Mutations in a nanobody designed against a C_GCAxxG_C_C family protein

The target is a C_GCAxxG_C_C family protein from a Candidatus Bathyarchaeota archaeon.

Target sequence: MLLMLTDKTKGMLVNKALHYFNVEGWNCAESVYMAIFLDYYGMNVTPKTVSAYGGGIARTGSICGAVNVGVMAISQRFGRESVRQHPSHTQRPVLAFLKQIVSEFGAINCSQITKCQLSKLEGIREFRNGNVKENVCTPLLRKVVETFLYVVEE

Starting nanobody, numbered sequentially along the chain: QVQLQESGGGLVQAGGSLRLSCTASGRTSGILQMGWFRQAPGKDREFVAAILRSGIPTDNAGSVKGRFTISRDNAKNTVYLQMNSLKPEDTAVYYCAARVPPPTGSSRDTVYWGQGTQVTVSS

Folding the sequences together gives this model.
């Protein structure tokens, strides 16, 4: 490959996602979105369209917001532009990406990964009191961005 | 689909400086990364530096580290290579390259190349 990212540049992109998440206060979906769509793809967009993906889609505990945006990011690279094109070119790298997330975290749903039901006040309190953002979600965001870069750069 | 035009090459004395420019035209919205390669007579083309569309630079090749700086101006679709402290070993044809994600159905990125610009560093 004549042009490729260095490990230093990949690390910088991961750290941007973590900075958005842990320092600036963006949710998991917004943080991964900016690190990939703004900082990697260089698109002139805001994270507005993914704001509701936090907490596994509006705190319902469904698919993790970071994982959802990782799928969107792979689709940005390999997605089809016509119904006449076969979708497997996008589906295969997405399946590889999801397999890596499940291998490390056991699931792709926010409620299963965090073990908190964020739709309930008690779940929100458990999330905060257990430092789940730092101990669970932060490593997950790192894995999402790293796995995305592996899938599209390899 | 993407055309690259280099400029700024020429003859310069050792220790001097040059700035190369590369302007992209055509379907530039898909360019993910732009960079510079060089080829000295009788040698393989070698990587020099690259930059993402977002402006994040990659590491430079070790032989030019600390002396060359890559930058870009997205409004002009132009990348620059500032070459300082030039040495006779830097004499080469410098090629601009642009990496574009493949069209649907392909697994390899497409790399577009400029025609090259000659840099000659005299001792």
């Amino acid at each position: 490959m004549l042009l490729m990212l260095t490990d230093k540049t990949k690390g910088m992109l991961v750290n941007k996602a973590l900075h958005y998440f842990n320092v600036e206060g963006w949710n998991c979906a917004e943080s991964v979105y900016m690190a990939i769509f703004l900082d990697y793809y260089g698109m002139n967009v805001t994270p507005k369209t993914v704001s509701a993906y936090g907490g596994g889609i509006a705190r319902t505990g469904s698919i993790c917001g970071a994982v959802n945006v990782g799928v969107m990011a792979i689709s940005q690279r390999f997605g089809r532009e016509s119904v006449r094109q076969h979708p497997s070119h996008t589906q295969r790298p997405v399946l590889a990406f999801l397999k890596q997330i499940v291998s490390e975290f056991g699931a792709i749903n926010c409620s299963q990964i965090t073990k908190c039901q964020l739709s309930k006040l008690e779940g929100i309190r458990e999330f905060r009191n257990g430092n789940v953002k730092e101990n669970v979600c932060t490593p997950l965001l790192r894995k999402v961005v790293e796995t995305f870069l592996y899938v599209v750069e390899e | 689909q993407v055309q690259l035009q280099e400029s700024g090459g020429g003859l310069v004395q050792a220790g001097g400086s040059l700035r190369l420019s590369c302007t992209a035209s055509g379907r530039t919205s898909g360019i993910l990364q732009m960079g510079w390669f060089r080829q000295a007579p009788g040698k393989d083309r070698e990587f020099v530096a690259a930059i993402l569309r977002s402006g994040i630079p990659t590491d430079n090749a070790g032989s030019v580290k600390g002396r060359f700086t890559i930058s870009r101006d997205n409004a002009k679709n132009t990348v620059y290579l500032q070459m300082n402290s030039l040495k006779p070993e830097d004499t080469a044809v410098y090629y601009c390259a642009a990496r574009v994600p493949p069209p649907t159905g392909s697994s390899r990125d497409t790399v577009y190349w400029g025609q090259g610009t000659q840099v000659t560093v005299s001792s």

All structures and changes in binding described here come from calculation, not experiment.

1. L52V/D59E/P101E is predicted to bind far worse than the starting design. Originally, nanobody L52 in CDR2 rests against target L5, nanobody D59 forms a salt bridge with target K8, and P101 in CDR3 lies against target R77. The mutant cannot be placed reliably on the target, so its contacts are unknown and no one mutation can be blamed.

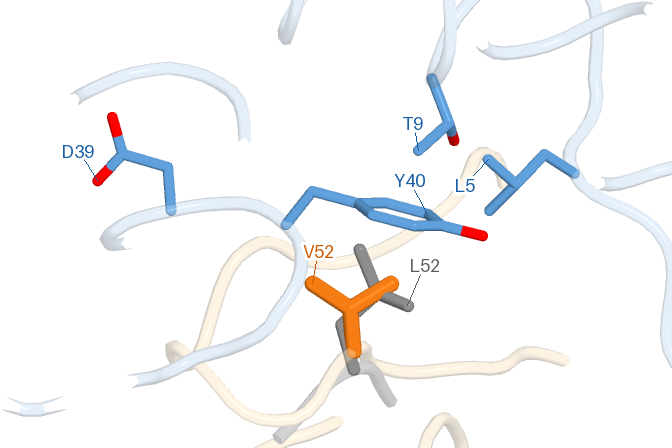
L52V near target L5, T9, D39 and Y40, with the old side chain in gray, the new one in orange and target residues in blue. Dashes in these pictures mark polar contacts in a single prediction; the text follows the consensus of the predictions, so the two can differ.

2. R53K leaves computed binding about the same, and the starting design remains the current lead. This CDR2 arginine touches target G42 and hydrogen-bonds to its backbone. Lysine keeps the contact without the hydrogen bond, which therefore seems dispensable.

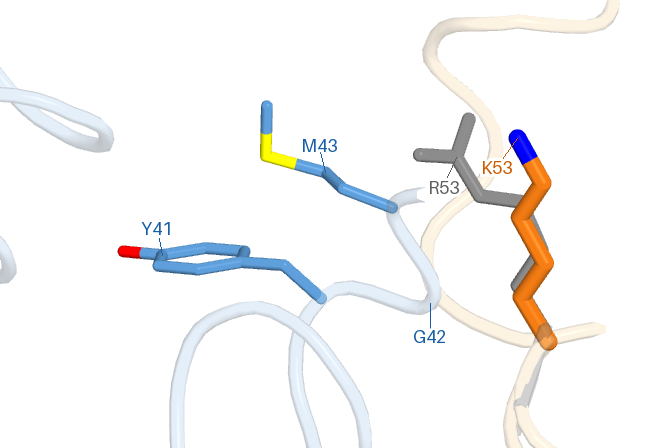
R53K beside target Y41, G42 and M43.

3. S106A makes no appreciable difference to predicted binding and is not kept. Neither serine nor alanine at this CDR3 position has a steady contact with the target.

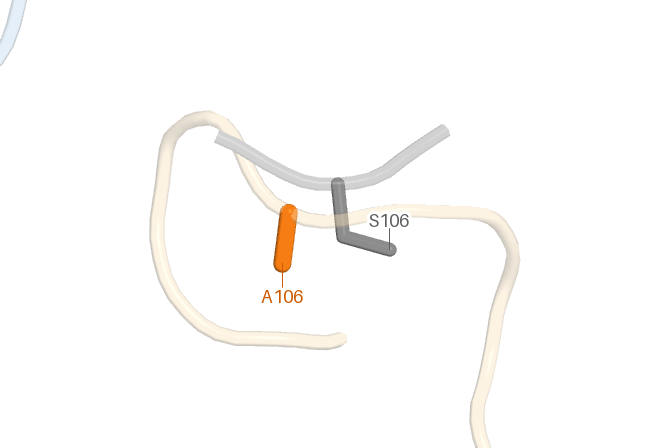
S106A, with no target residue close enough to be drawn.

4. L52F is strongly disfavored by the calculation. The nanobody's leucine meets target L5, whereas the phenylalanine mutant has no dependable bound structure. Both side chains are hydrophobic, so shape probably matters here, and a rigid ring may not fit where leucine does.

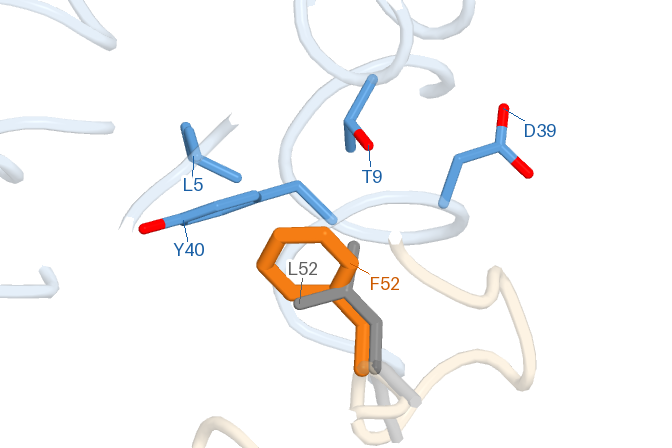
L52F near target L5, T9, D39 and Y40.

5. With R99F, computed binding goes down sharply. In CDR3, R99 both lies against target L3 and forms a salt bridge with target E153. Phenylalanine offers hydrophobic surface but no charge, which may explain why the model finds no convincing complex.

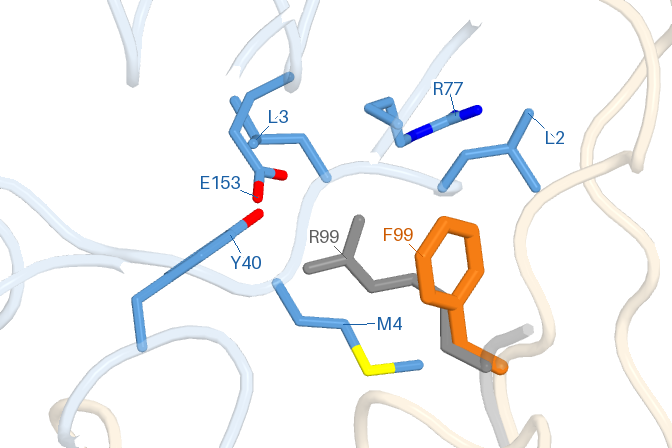
R99F near target L2, L3, R77 and E153.

6. L52T/D59G/G105N is expected to hurt binding greatly. It shortens the nanobody side chain facing target L5, removes the partner of target K8, and enlarges a CDR3 glycine that only grazes target H89. The mutant's placement is uncertain, and these effects cannot be separated.

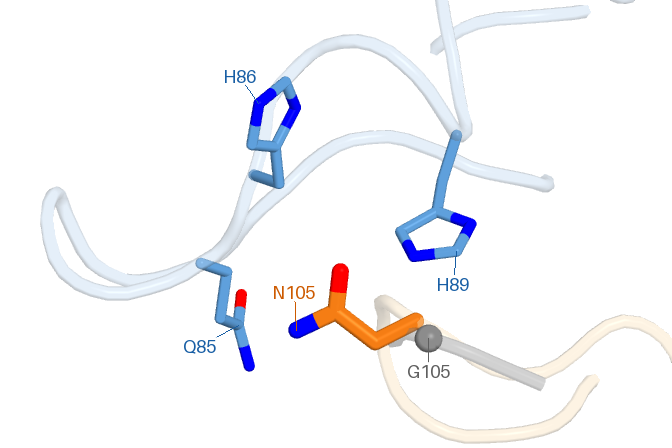
G105N near target Q85, H86 and H89.

7. R99S is predicted to bind worse, though the drop is smaller than with phenylalanine. Again no reliable complex emerges. Serine is short and neutral, so it is unlikely to replace arginine against target L3 or E153. Together, the two substitutions suggest that this position needs length and positive charge.

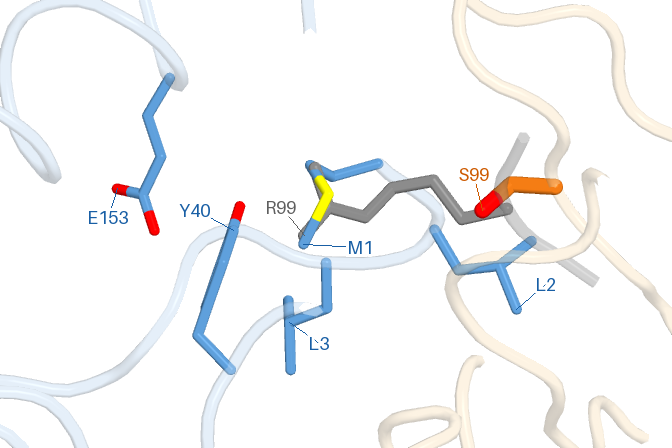
R99S near target L2, L3, Y40 and E153.

8. For S54K, computed binding is essentially unchanged, and the current lead stands. The CDR2 serine touches target D39 and hydrogen-bonds to its backbone, while lysine lies against target L38 instead. Nanobody I56 loses target K16, and P57 gains target M12. Nanobody D59 trades its salt bridge with target K8 for a hydrogen bond to target T6, so the loop appears able to exchange contacts at little cost.

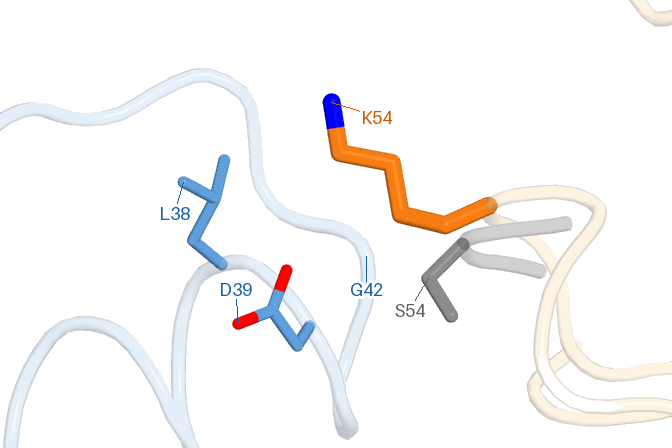
S54K beside target L38, D39 and G42.

9. The calculation heavily disfavors L52S/R99D/G105K and gives no trustworthy bound structure. Serine removes hydrophobic bulk beside target L5, aspartate puts a negative charge where arginine paired with target E153, and lysine adds bulk near target H89. Charge repulsion is plausible, but it is not tested alone.

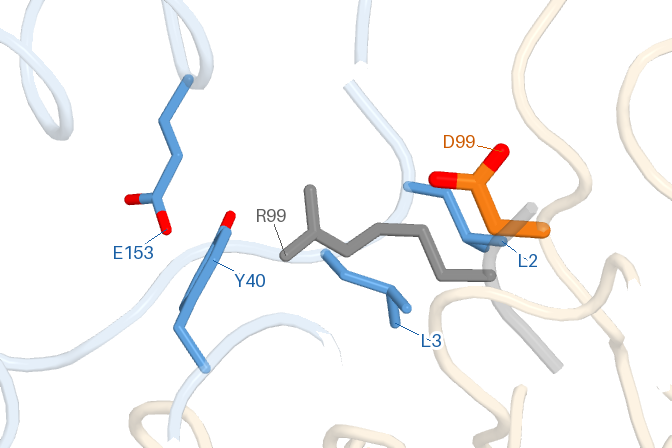
R99D near target L2, L3, Y40 and E153.

10. A50L/R53Y/R99E is likewise predicted to bind far worse. In the current lead, nanobody A50 brushes target L3, R53 bonds to the backbone of target G42, and R99 pairs with target E153. The new contacts cannot be established. Losing R99 could be enough to explain a decline, so little is learned about the other mutations.

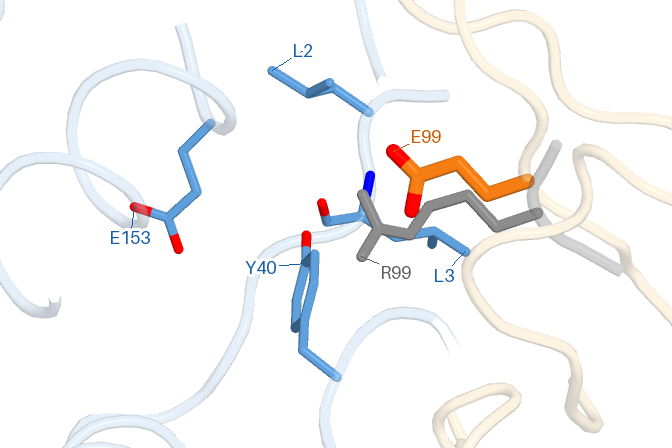
R99E near target L2, L3, Y40 and E153.

11. P103R is expected to help, and this mutant becomes the current lead. The CDR3 proline has no steady target contact, but arginine reaches target E81 and forms a salt bridge. Neighboring nanobody P102 also settles against target R77. The gain may reflect both the charge pairing and a loop freed from one proline's constraint.

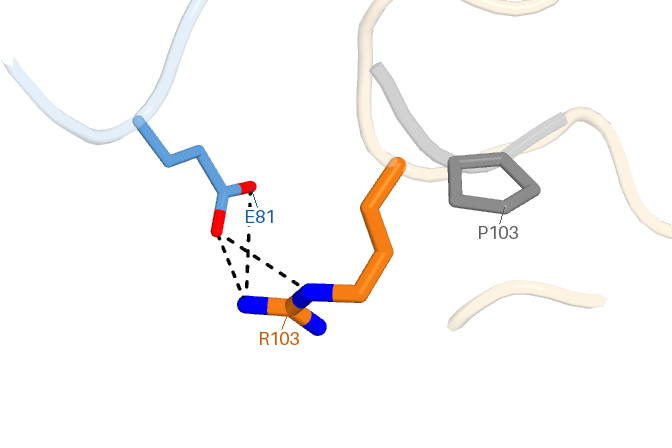
R103 of the P103R mutant beside target E81.

12. S54T sends computed binding far below that of the current lead. The serine's contact and backbone hydrogen bond with target D39 give way to a complex too uncertain to interpret. Since lysine was tolerated on the starting design, size alone is an unlikely cause. Threonine's branching close to the backbone may suit this loop poorly.

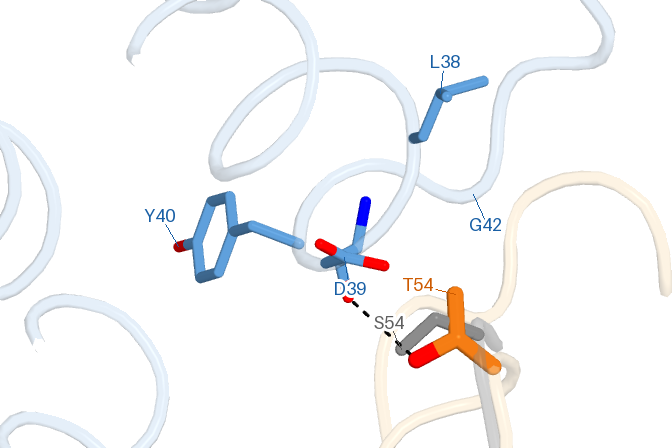
S54T near target L38, D39, Y40 and G42.

13. V111N is favored by the calculation and joins P103R in the current lead. The CDR3 valine touches target L2. Asparagine keeps that contact and adds a hydrogen bond to the backbone of target L3. Nanobody Q33 also gains a hydrogen bond to the backbone of target M4, and nanobody A97 meets target L3. The target's N-terminal segment, despite its hydrophobic side chains, appears to reward polar partners for its backbone.

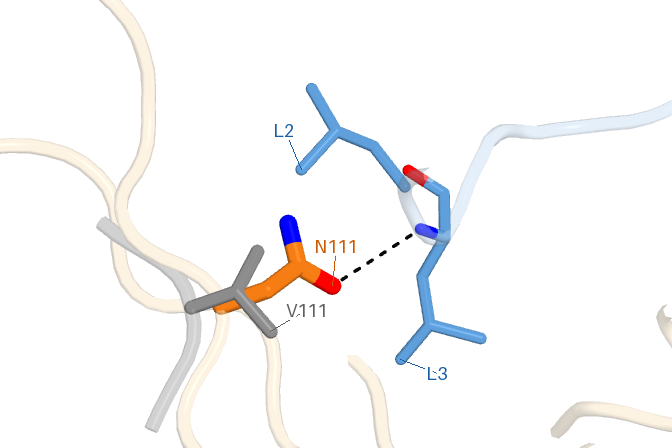
V111N beside target L2 and L3.

14. With T58K/S106G/S107K, computed binding goes down, and none of the mutations is kept. Nanobody position 58 loses its light contacts with target M4, T6 and T9. Position 106 shifts from grazing target F78 and H89 to grazing R77 and F78, while position 107 retains its backbone hydrogen bond to target R77. In CDR2, P57 gains target T9, M12 and L13, but I56 loses target M12 and D39, and D59 loses close contact with target K8. This rearrangement may be costly, though its cause is not isolated.

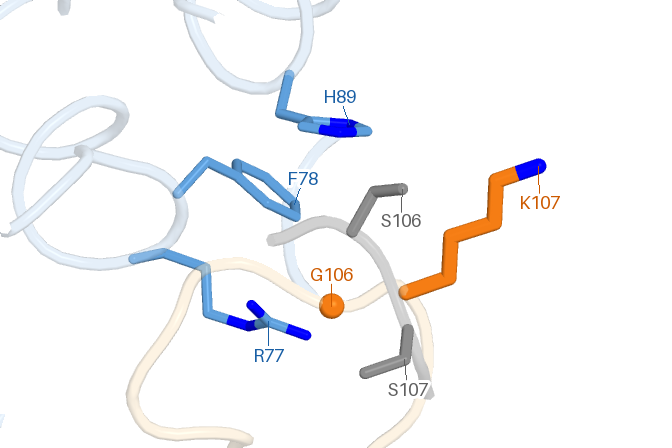
S106G and S107K near target R77, F78 and H89.

15. P101L is predicted to bind about as well as the current lead and is not adopted. The nanobody's proline lies against target R77, whereas leucine reaches target Y41. Meanwhile nanobody T104 loses its contacts with target E81 and Q85, including a hydrogen bond to the latter. The gains and losses may cancel.

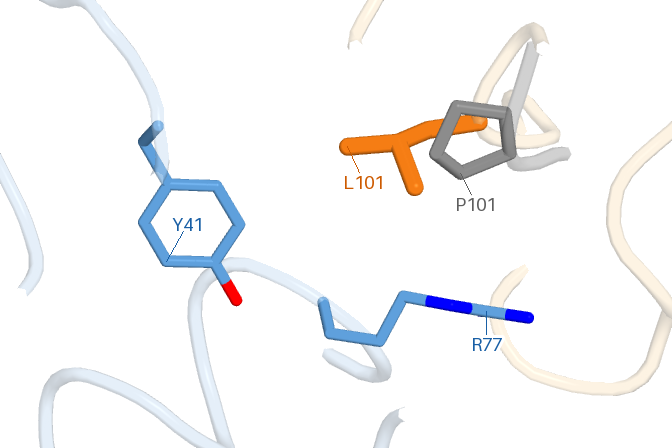
P101L near target Y41 and R77.

16. Computed binding goes up with Q33M/S54G/P101L, and all three mutations are carried forward. In CDR1, glutamine touches target L3 and hydrogen-bonds to the backbone of target M4. Methionine gives up that bond but spreads along target L3, M4 and L5, a good match for a flexible hydrophobic side chain. Nanobody G54 loses serine's hydrogen bond to target D39 and only skims that region, while L101 again meets target Y41. Nanobody I56 exchanges target D39 for T9 and L13, nanobody R99 gains target L2, and nanobody T104 loses its contact with target E81 and hydrogen bond to Q85. Because P101L alone was neutral, the gain probably involves Q33M, S54G or the combination.

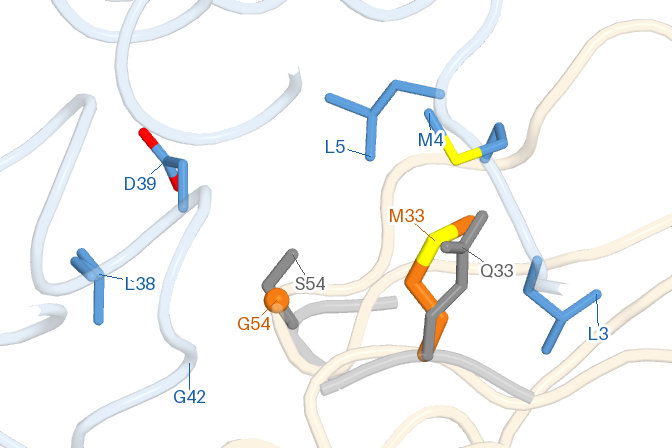
Q33M and S54G near target L3, M4, L5, L38, D39 and G42.

17. S107E neither helps nor hurts predicted binding appreciably, so the current lead is retained. This CDR3 position hydrogen-bonds to target R77 through its own backbone, which glutamate does as well as serine. The added charge forms no salt bridge.

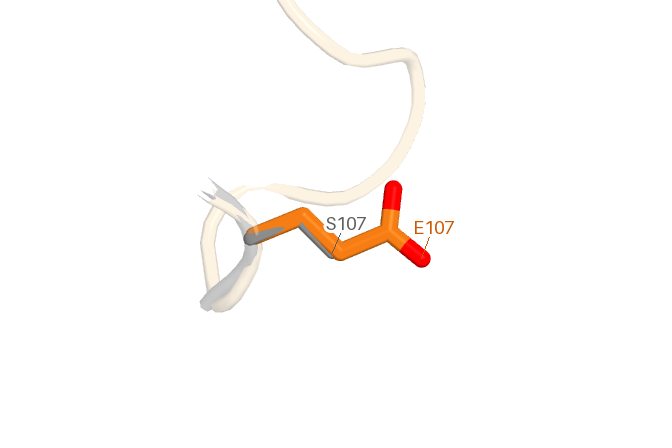
S107E, with no target residue close enough to be drawn.

The best design overall is mutant 16, which carries Q33M/S54G/P101L/P103R/V111N. It is predicted to bind far better than the starting design, and its interface is modelled with confidence.

Final sequence: QVQLQESGGGLVQAGGSLRLSCTASGRTSGILMMGWFRQAPGKDREFVAAILRGGIPTDNAGSVKGRFTISRDNAKNTVYLQMNSLKPEDTAVYYCAARVLPRTGSSRDTNYWGQGTQVTVSS

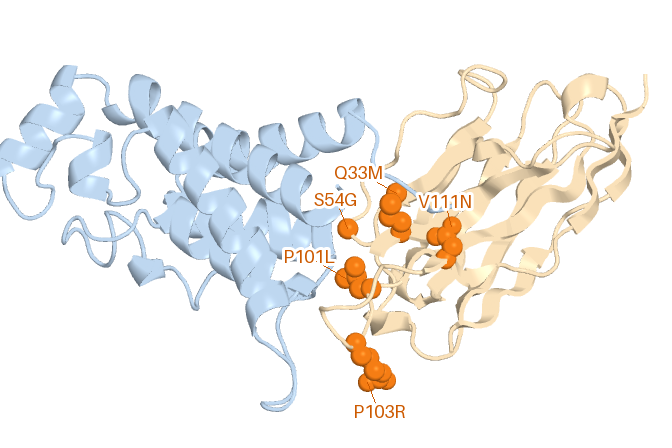
The final complex, with the target in pale blue, the nanobody in pale orange and side chains that differ from the start as orange spheres.

The predictions favor a binder that covers the target's N-terminal segment, M1 to L5, with hydrophobic side chains while hydrogen-bonding to its backbone. Nanobody M33, F37, F47, L52 and W113 supply the nonpolar surface, and N111 and R99 supply the hydrogen bonds. Aliphatic residues also suit the neighboring patches, with nanobody L32 and L101 against target Y41 and nanobody I56 against target M12 and L13.

Around this core, the predictions favor complementary charges: nanobody R99 with target E153, D109 with target R77, and the apparently more replaceable D59 with target K8. Arginine at nanobody position 103 is also favored, although its salt bridge to target E81 is not among the final model's steady contacts. The calculations argue against replacing R99, placing phenylalanine at position 52, or introducing threonine at position 54, whereas the single substitutions tried at positions 53, 106 and 107 make little difference.